Interviewer: How does an antibody grip a surface where acidic and basic side chains crowd around a few hydrophobic ones? That is the problem at this site on the FAD-binding domain of nitrate reductase [NADPH] from Aspergillus niger.

The target sequence is: KSWTKATLVKRTDVSWDTRIFTFQLQHDKQTLGLPIGQHLMIKVADPTSKEAIIRSYTPISDTNQEGTMDLLVKIYFDTPTVKGGKMTMALEKLALGSEIDCKGPTGRFEYL

The starting antibody Fv is: VH: QVQLQESGPGLVKPSQTLSLTCSFSGFSLSTKHMGVGWIRQPSGKGLEWLAYIFYNDVPLYNPSLKSRLTISKDTSKNQVSLKITSVTAADTAVYFCARVYDGVIDYWGQGTLVTVSS VL: DIQMTQSTSSLSASVGDRVTITCRASQRIDDHLAWYQQKPGKAVKLLIYYATNLRSGVPSRFSGSGSGTDYTLTISSLQQEDFATYFCQQIMDLPLTFGQGTKLEIK

Backbone model:
């Protein structure tokens, strides 16, 4: 399977360390095609090194949700003495309007 | 040399639609991470963000105004347009066009005054 | 909505002074903050992005610091051209919001 683009359009503050990140998919009718309980690979560039960071997430949005997907993420913040989570700090620093790549381990595509 | 220039009607009557155009040069809105948008400042008041539109056609709107706002772009003309429907006196402000790169406004236009009055 | 508070609306200072302007967010914004300078009749200028990064072409007397919810813009030795209004903006979440501004005036 190939990587597809998604755009960060909203960051919802659930708690001091937990966010819902809403990503707009390339088409308003597009779905992820993931069965409930399966994982999506997310690729984000490290804000400093620009290296790719790849991690698996289970979206909290409905598998048939069109146009967007929602990821619930606990952020492991940097402290003065300990580095935080690499992916979660990259997501926390991501600008609204920025693209990420996503790829499903299994799934189906809607025709575009 | 990056430049952004706002143009608008100057005076708009209540209940009408306000249309603004930003013409820009020195960059292309097809460039990755690039966006253009609008901020306004009512007289003697703070700045209020209205909307961005990005290189990939994704718009972001101020949620409190979303039902009245439409932002669009014409990449071939290097223009971005904003429409605000059903205007009232509360929409009287200086309107700034701005370039956003990687989430940050790095260039602003000089602003154009729009007055909503009978 | 994330509220941005600049506790001081007006400051008086002399050329050569060290000036600090503060900005507080109503929730963590984790360096998602920019500082702008506004003068009458002139385009608004970006000074600092992501809390601490000096924009190219901005004099080195300007610096940004802070973390979490509390941020500071510092001018280390005030110059005549620095008398202006300074705004912070959070860029973390919608709606994108600005502080009300701090006007820096000649003493």
């Amino acid at each position: 399977k190939s990587w597809t683009k998604a755009t960060l359009v909203k960051r919802t503050d659930v708690s001091w360390d937990t966010r819902i990140f809403t990503f707009q998919l390339q088409h308003d009718k597009q779905t992820l095609g993931l069965p409930i309980g399966q994982h999506l690979m997310i690729k984000v560039a490290d804000p400093t090194s620009k290296e790719a960071i790849i991690r698996s997430y289970t979206p909290i949005s409905d598998t048939n949700q069109e146009g967007t997907m929602d990821l619930l993420v606990k952020i492991y913040f940097d402290t003065p003495t300990v580095k935080g989570g690499k992916m979660t700090m990259a997501l926390e620093k991501l600008a609204l309007g920025s693209e990420i790549d996503c790829k499903g381990p299994t799934g189906r595509f809607e025709y575009l | 040399q990056v430049q952004l220039q706002e143009s608008g009607p100057g005076l708009v009557k209540p209940s009408q639609t306000l249309s603004l155009t930003c013409s820009f040069s020195g960059f292309s809105l097809s460039t990755k991470h690039m966006g253009v948008g609008w901020i306004r400042q009512p007289s003697g008041k703070g700045l209020e963000w209205l909307a961005y539109i990005f290189y990939n056609d994704v718009p972001l709107y101020n949620p409190s105004l979303k039902s009245r706002l439409t932002i669009s772009k014409d990449t071939s003309k290097n223009q971005v347009s904003l429409k605000i429907t059903s205007v009232t006196a509360a929409d009287t402000a200086v309107y700034f066009c701005a370039r956003v790169y990687d989430g940050v406004i790095d260039y602003w236009g000089q602003g154009t005054l729009v007055t909503v009055s009978s | 909505d994330i509220q941005m508070t600049q506790s001081t609306s007006s400051l008086s200072a002399s050329v050569g002074d060290r000036v600090t302007i503060t900005c507080r967010a109503s929730q963590r914004i984790d360096d998602h903050l920019a500082w702008y300078q506004q003068k009458p009749g002139k385009a608004v200028k970006l000074l600092i992005y992501y809390a601490t990064n000096l924009r190219s072409g901005v004099p080195s007397r300007f610096s940004g610091s802070g973390s979490g919810t509390d941020y500071t813009l510092t001018i280390s030795s005030l110059q005549q051209e620095d008398f202006a209004t300074y705004f912070c903006q959070q860029i973390m979440d919608l709606p994108l919001t600005f502080g009300q501004g701090t006007k820096l005036e000649i003493k």

Designer: Every structure and every effect on binding discussed here is computed, and none is measured. Residues are numbered sequentially along each chain. Each step compares one mutation with the parent sequence, meaning the best design so far.

Interviewer: Which way does affinity move with tryptophan in place of heavy-chain Gly103?

Designer: Sharply downward, in the prediction. This CDR-H3 glycine only grazes the target's Ala95, and with tryptophan there is no reliable binding pose. There may be no room for a large ring, or the loop may need glycine's flexibility.

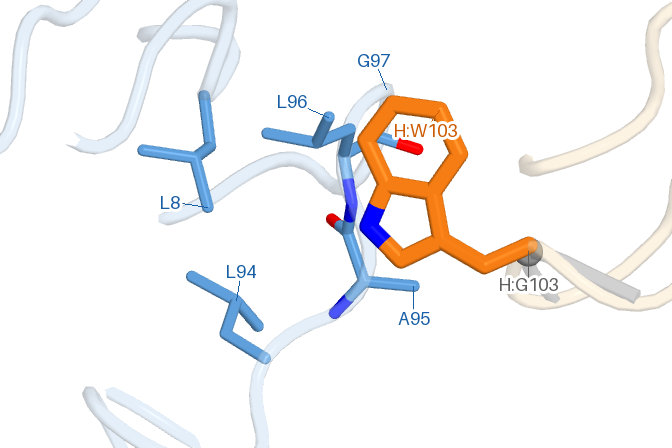
Tryptophan (orange) in place of heavy-chain Gly103 (gray), overlaid on the parent's pose, with target Leu94, Ala95, Leu96 and Gly97 in blue. Here and below, any dashes link polar atoms that lie close in one sampled model; the text goes by what most predictions agree on, which may be fewer bonds.

Interviewer: Give me a call on leucine in place of light-chain Met92: keep, cut or indifferent?

Designer: Cut; predicted binding worsens. In CDR-L3, methionine lies against the target's Arg11 and Arg19 and makes a backbone hydrogen bond to Arg11. The leucine variant cannot be placed with confidence. Its shorter, branched side chain may fit less well along those arginines.

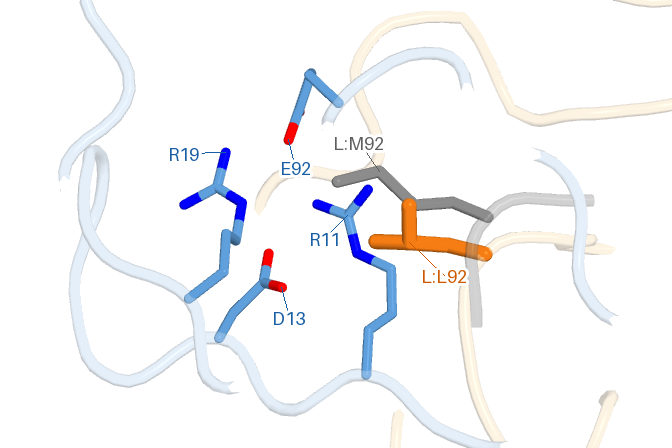
Leucine in place of light-chain Met92, with target Arg11, Asp13, Arg19 and Glu92.

Interviewer: Does aspartate in place of light-chain Leu96 undermine what the parent sequence does well?

Designer: Yes, it is predicted to undermine binding badly. This CDR-L3 leucine only brushes the target's own Leu96, yet aspartate leaves the pose uncertain. So small a contact hardly explains the loss, though the leucine may support the antibody's own structure.

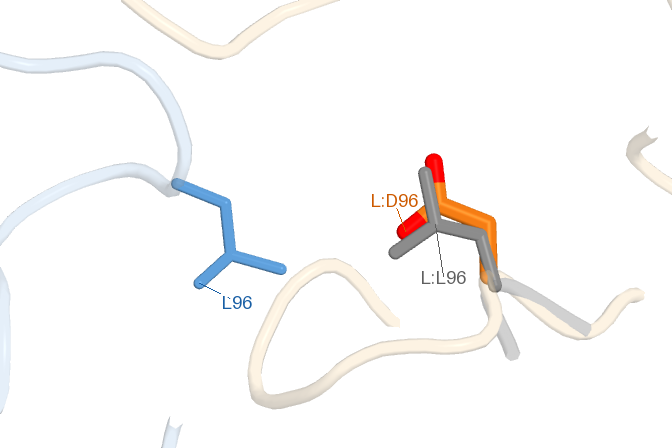
Aspartate in place of light-chain Leu96, overlaid on the parent's pose, with target Leu96.

Interviewer: Would you keep or drop glutamate in place of light-chain Asp93?

Designer: Drop it; modelled binding suffers greatly. The CDR-L3 aspartate rests against the target's Arg11 and hydrogen-bonds to its backbone, whereas glutamate gives no dependable pose. The charge is unchanged, so the extra methylene probably spoils a closely spaced fit.

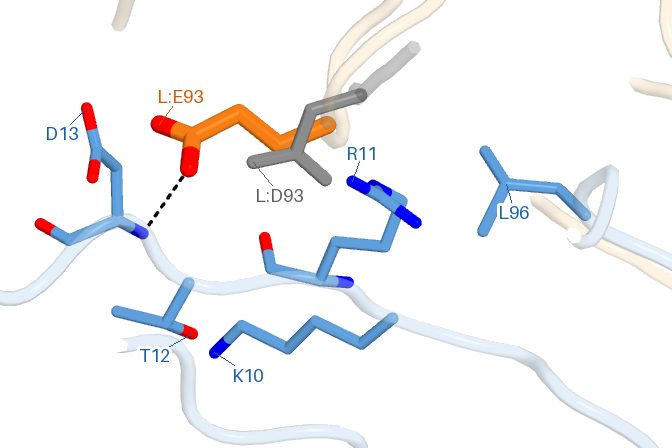
Glutamate in place of light-chain Asp93, with target Lys10, Arg11, Thr12 and Asp13.

Interviewer: Does asparagine in place of heavy-chain Leu60 make the antibody stick better?

Designer: No, it makes predicted binding far worse. This CDR-H2 leucine covers a hydrophobic patch formed by the target's Val9 and Leu96. With asparagine, no clear arrangement emerges, plausibly because a polar amide gives up water there and gains no partner.

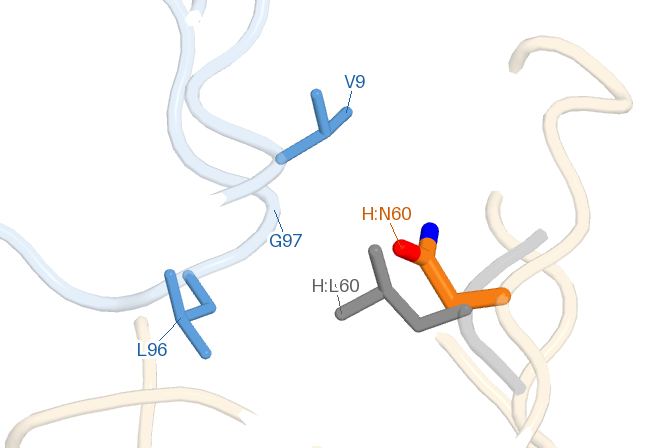
Asparagine in place of heavy-chain Leu60, overlaid on the parent's pose, with target Val9, Leu96 and Gly97.

Interviewer: Is threonine in place of heavy-chain Leu60 a favourable change?

Designer: No, it is computed to be strongly unfavourable, again without a trustworthy pose. Threonine is shorter and partly polar, so it probably cannot cover the target's Val9 and Leu96 as leucine does.

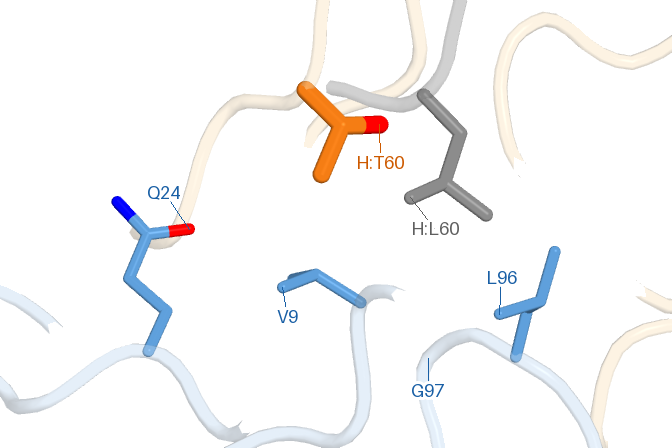
Threonine in place of heavy-chain Leu60, with target Val9, Gln24, Leu96 and Gly97.

Interviewer: Where does affinity go with leucine in place of heavy-chain Phe54?

Designer: Downward, as modelled. The CDR-H2 ring lies on the target's Gly97, and the leucine variant has no well-defined placement. Glycine leaves the backbone exposed, and a flat ring may cover it better than a branched chain.

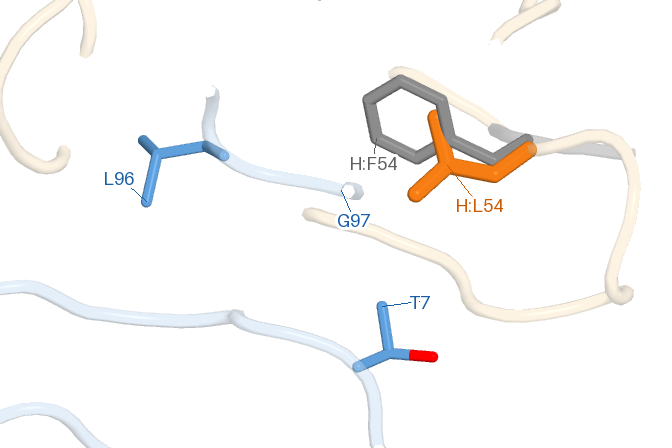
Leucine in place of heavy-chain Phe54, with target Thr7, Leu96 and Gly97.

Interviewer: Keep, cut or indifferent on tyrosine in place of light-chain Met92?

Designer: Keep; predicted binding improves, and this becomes the parent sequence. Tyrosine retains the packing and backbone hydrogen bond at the target's Arg11. Its other packing shifts from target Arg19 to Asp13, and it hydrogen-bonds to target Asp13, Arg19 and Glu92. A ring tipped with a hydroxyl, which can both donate and accept, seems suited to these mixed charges. Nearby, light-chain Asp30 now rests on target Glu92, and light-chain Asp93 gains a salt bridge to target Lys10.

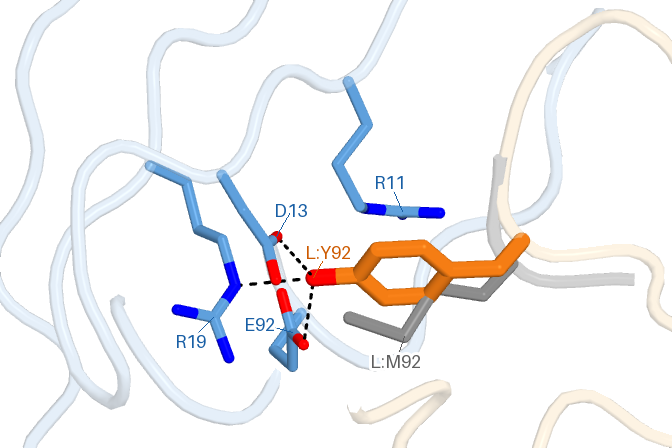
Tyrosine in place of light-chain Met92, with target Arg11, Asp13, Arg19 and Glu92.

Interviewer: Does tryptophan in place of light-chain His32 undermine this new parent sequence?

Designer: Yes, binding is expected to weaken. The CDR-L1 histidine hydrogen-bonds to the backbone of target Glu92 and leans on target Lys93. Tryptophan spreads across the target's Arg11, Lys93, Leu94 and Ala95 but loses that bond, and light-chain Asp30 loses its packing against target Glu92. The broader contact apparently does not repay those losses.

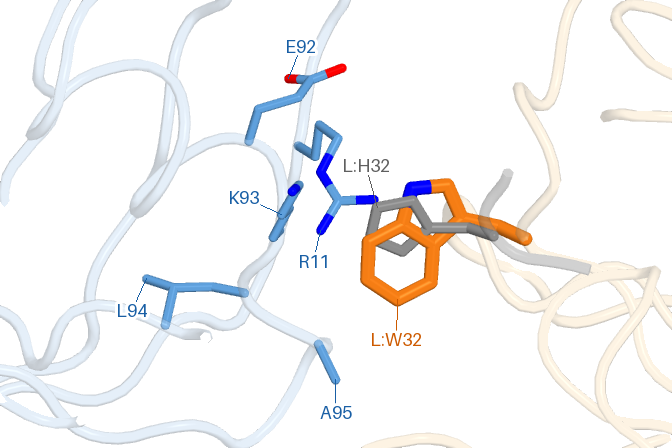
Tryptophan in place of light-chain His32, with target Arg11, Glu92, Lys93, Leu94 and Ala95.

Interviewer: Would you keep the variant with tryptophan in place of light-chain Arg28, or drop it?

Designer: Drop it; computed binding suffers. This CDR-L1 arginine sits against the target's Trp16. Tryptophan gives that up and merely skims target Asp13, Arg19, Phe77 and Glu92, which suggests that glancing contacts are a poor substitute for a snug one.

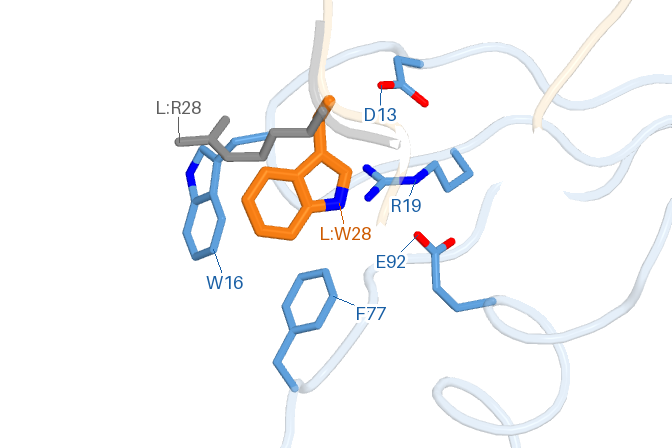
Tryptophan in place of light-chain Arg28, with target Asp13, Trp16, Arg19, Phe77 and Glu92.

Interviewer: Does the antibody hold on better with glutamate in place of light-chain Tyr92?

Designer: No, predicted binding is much worse. Tyrosine's network with the target's Arg11, Asp13, Arg19 and Glu92 gives way to an unresolved pose. The arginines might seem to invite an acid, but glutamate lacks the ring and may be repelled by their acidic neighbours.

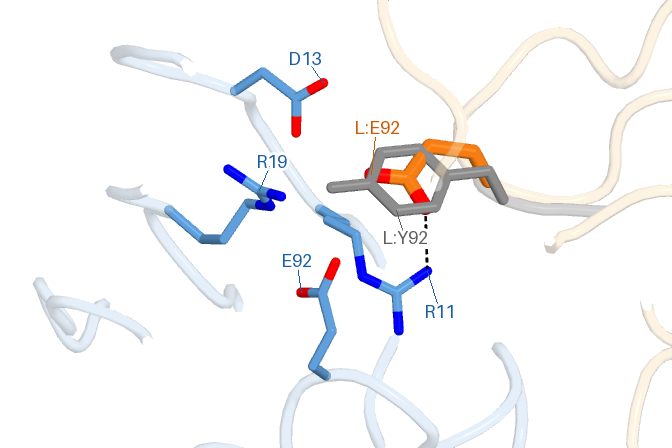
Glutamate in place of light-chain Tyr92, with target Arg11, Asp13, Arg19 and Glu92.

Interviewer: Would you call asparagine in place of light-chain Leu96 favourable?

Designer: No, it is highly unfavourable in the prediction. Both residues make only faint contact with the target's Leu96, but light-chain His32 stops packing against target Lys93. Together with the aspartate result, this hints that a hydrophobic residue here helps position the neighbouring loops.

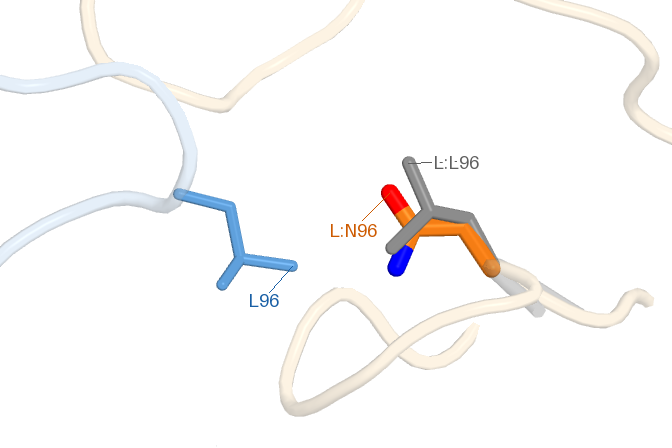
Asparagine in place of light-chain Leu96, with target Leu96.

Interviewer: In which direction does asparagine in place of light-chain Asp93 move affinity?

Designer: Nowhere much; predicted affinity stays about level, and the parent sequence keeps aspartate. Asparagine loses the salt bridge to target Lys10 but still lies against target Arg11 and bonds to its backbone. Given the glutamate result at this position, length seems to matter more than charge.

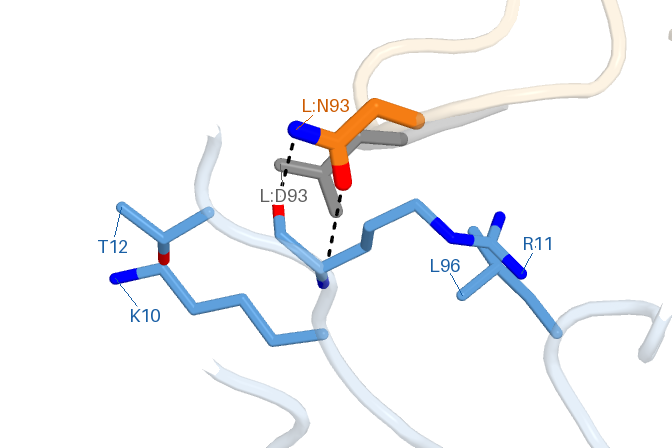
Asparagine in place of light-chain Asp93, with target Lys10, Arg11, Thr12 and Leu96.

Interviewer: What is your call on lysine in place of heavy-chain Tyr55?

Designer: Cut; modelled binding worsens. The CDR-H2 tyrosine both presses against the target's Glu99 and hydrogen-bonds to it. Lysine offers a complementary charge yet makes no lasting contact, perhaps because its flexible chain is better accommodated in water.

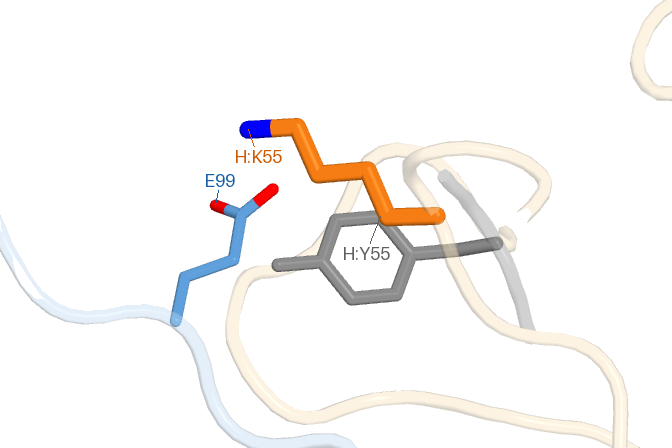
Lysine in place of heavy-chain Tyr55, with target Glu99.

Interviewer: Does methionine in place of heavy-chain Leu60 undermine the parent sequence or build on it?

Designer: It undermines predicted binding. Methionine meets the same target residues, Val9 and Leu96, so the contacts do not explain the decline. Holding a more flexible chain still may cost more.

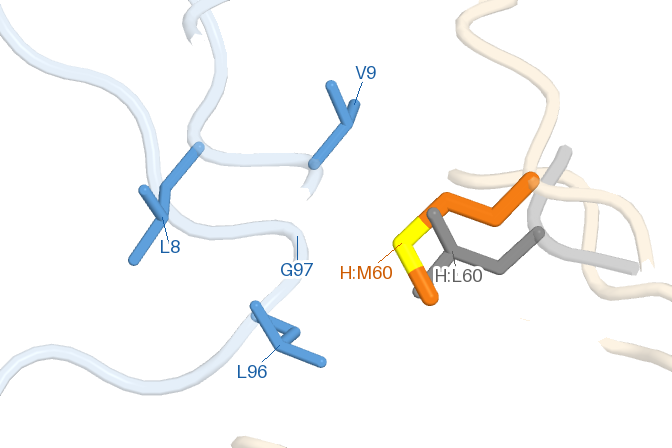
Methionine in place of heavy-chain Leu60, with target Leu8, Val9, Leu96 and Gly97.

Interviewer: Do you keep or drop isoleucine in place of light-chain Leu94?

Designer: Keep it; computed binding improves, and it joins the parent sequence. The CDR-L3 leucine packs against the target's Leu96, while isoleucine lightly touches target Val9, Lys10 and Leu96. Those contacts do not account for the gain. Branching nearer the backbone might steady the loop.

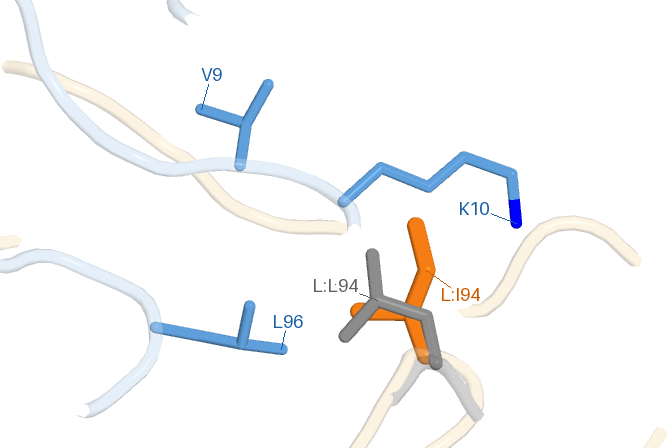
Isoleucine in place of light-chain Leu94, with target Val9, Lys10 and Leu96.

Interviewer: Does alanine in place of light-chain Asp30 tighten the grip on the target?

Designer: Yes, it improves predicted binding and is carried forward. In the parent sequence, this CDR-L1 aspartate forms a salt bridge with target Arg19 but also sits against the negatively charged target Glu92. Alanine keeps the Glu92 packing without the charge. Relief from repulsion seems to outweigh the lost bridge.

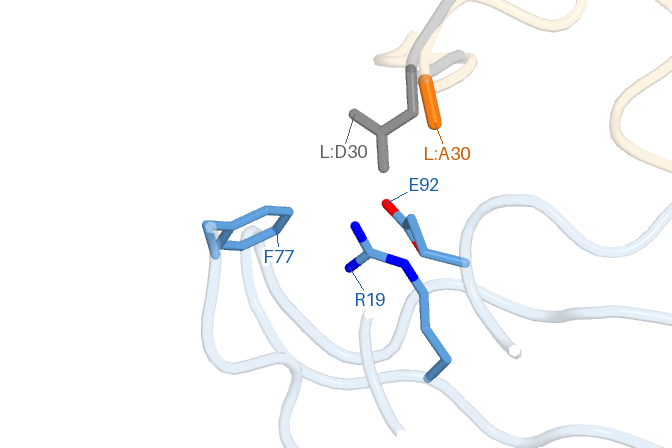
Alanine in place of light-chain Asp30, with target Arg19, Phe77 and Glu92.

Interviewer: Is threonine in place of light-chain Tyr92 favourable for binding?

Designer: No, it is predicted to be unfavourable. The backbone hydrogen bond to target Arg11 survives, but the packing against target Arg11 and Asp13 goes, as do the bonds to target Asp13 and Arg19. Threonine's hydroxyl presumably cannot reach as far as tyrosine's.

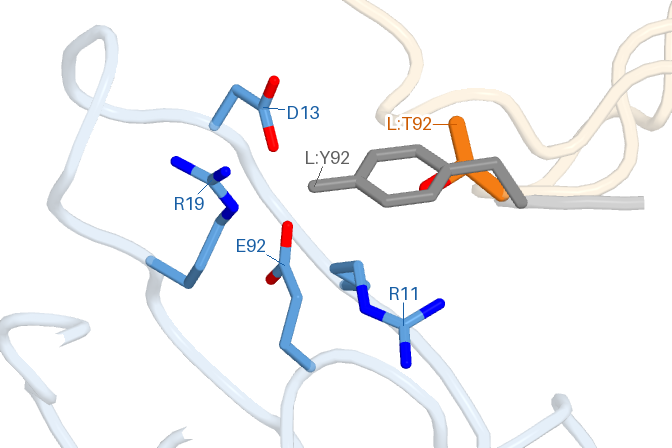
Threonine in place of light-chain Tyr92, with target Arg11, Asp13, Arg19 and Glu92.

Interviewer: Which design comes out best overall?

Designer: The one with three light-chain mutations: alanine in place of Asp30, tyrosine in place of Met92 and isoleucine in place of Leu94. It is predicted to bind far better than the starting antibody, and its interface is modelled with confidence.

Its sequence is: VH: QVQLQESGPGLVKPSQTLSLTCSFSGFSLSTKHMGVGWIRQPSGKGLEWLAYIFYNDVPLYNPSLKSRLTISKDTSKNQVSLKITSVTAADTAVYFCARVYDGVIDYWGQGTLVTVSS VL: DIQMTQSTSSLSASVGDRVTITCRASQRIADHLAWYQQKPGKAVKLLIYYATNLRSGVPSRFSGSGSGTDYTLTISSLQQEDFATYFCQQIYDIPLTFGQGTKLEIK

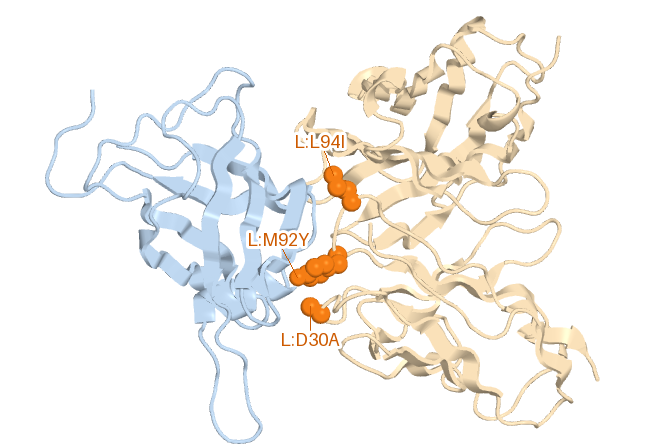
The whole final complex, with the target pale blue, the antibody pale orange and the side chains that differ from the start as orange spheres.

Interviewer: So what does this target want from a binder?

Designer: On the light chain, the predictions favour tyrosine at 92, reaching the target's Arg11, Asp13 and Arg19. They favour a short aspartate or asparagine at 93 and histidine at 32, both bonding to the target's backbone. Uncharged alanine is preferred at 30, beside target Glu92, as are isoleucine at light-chain 94 and leucine at 96, although those two hardly touch the target.

On the heavy chain, they favour Phe54 over target Gly97, Tyr55 against target Glu99, and Leu60 on target Val9 and Leu96. Heavy-chain Asn56 bonds to target Thr7 and Glu99, and heavy-chain Val58 rests on target Thr7 and Gln24, but no step tests either.

The predictions argue against polar residues at heavy-chain 60 or light-chain 96, glutamate at light-chain 92 or 93, and tryptophan at heavy-chain 103 or light-chain 28 or 32. For all the charge on this surface, they favour suitable reach and shape over simply adding an opposite charge.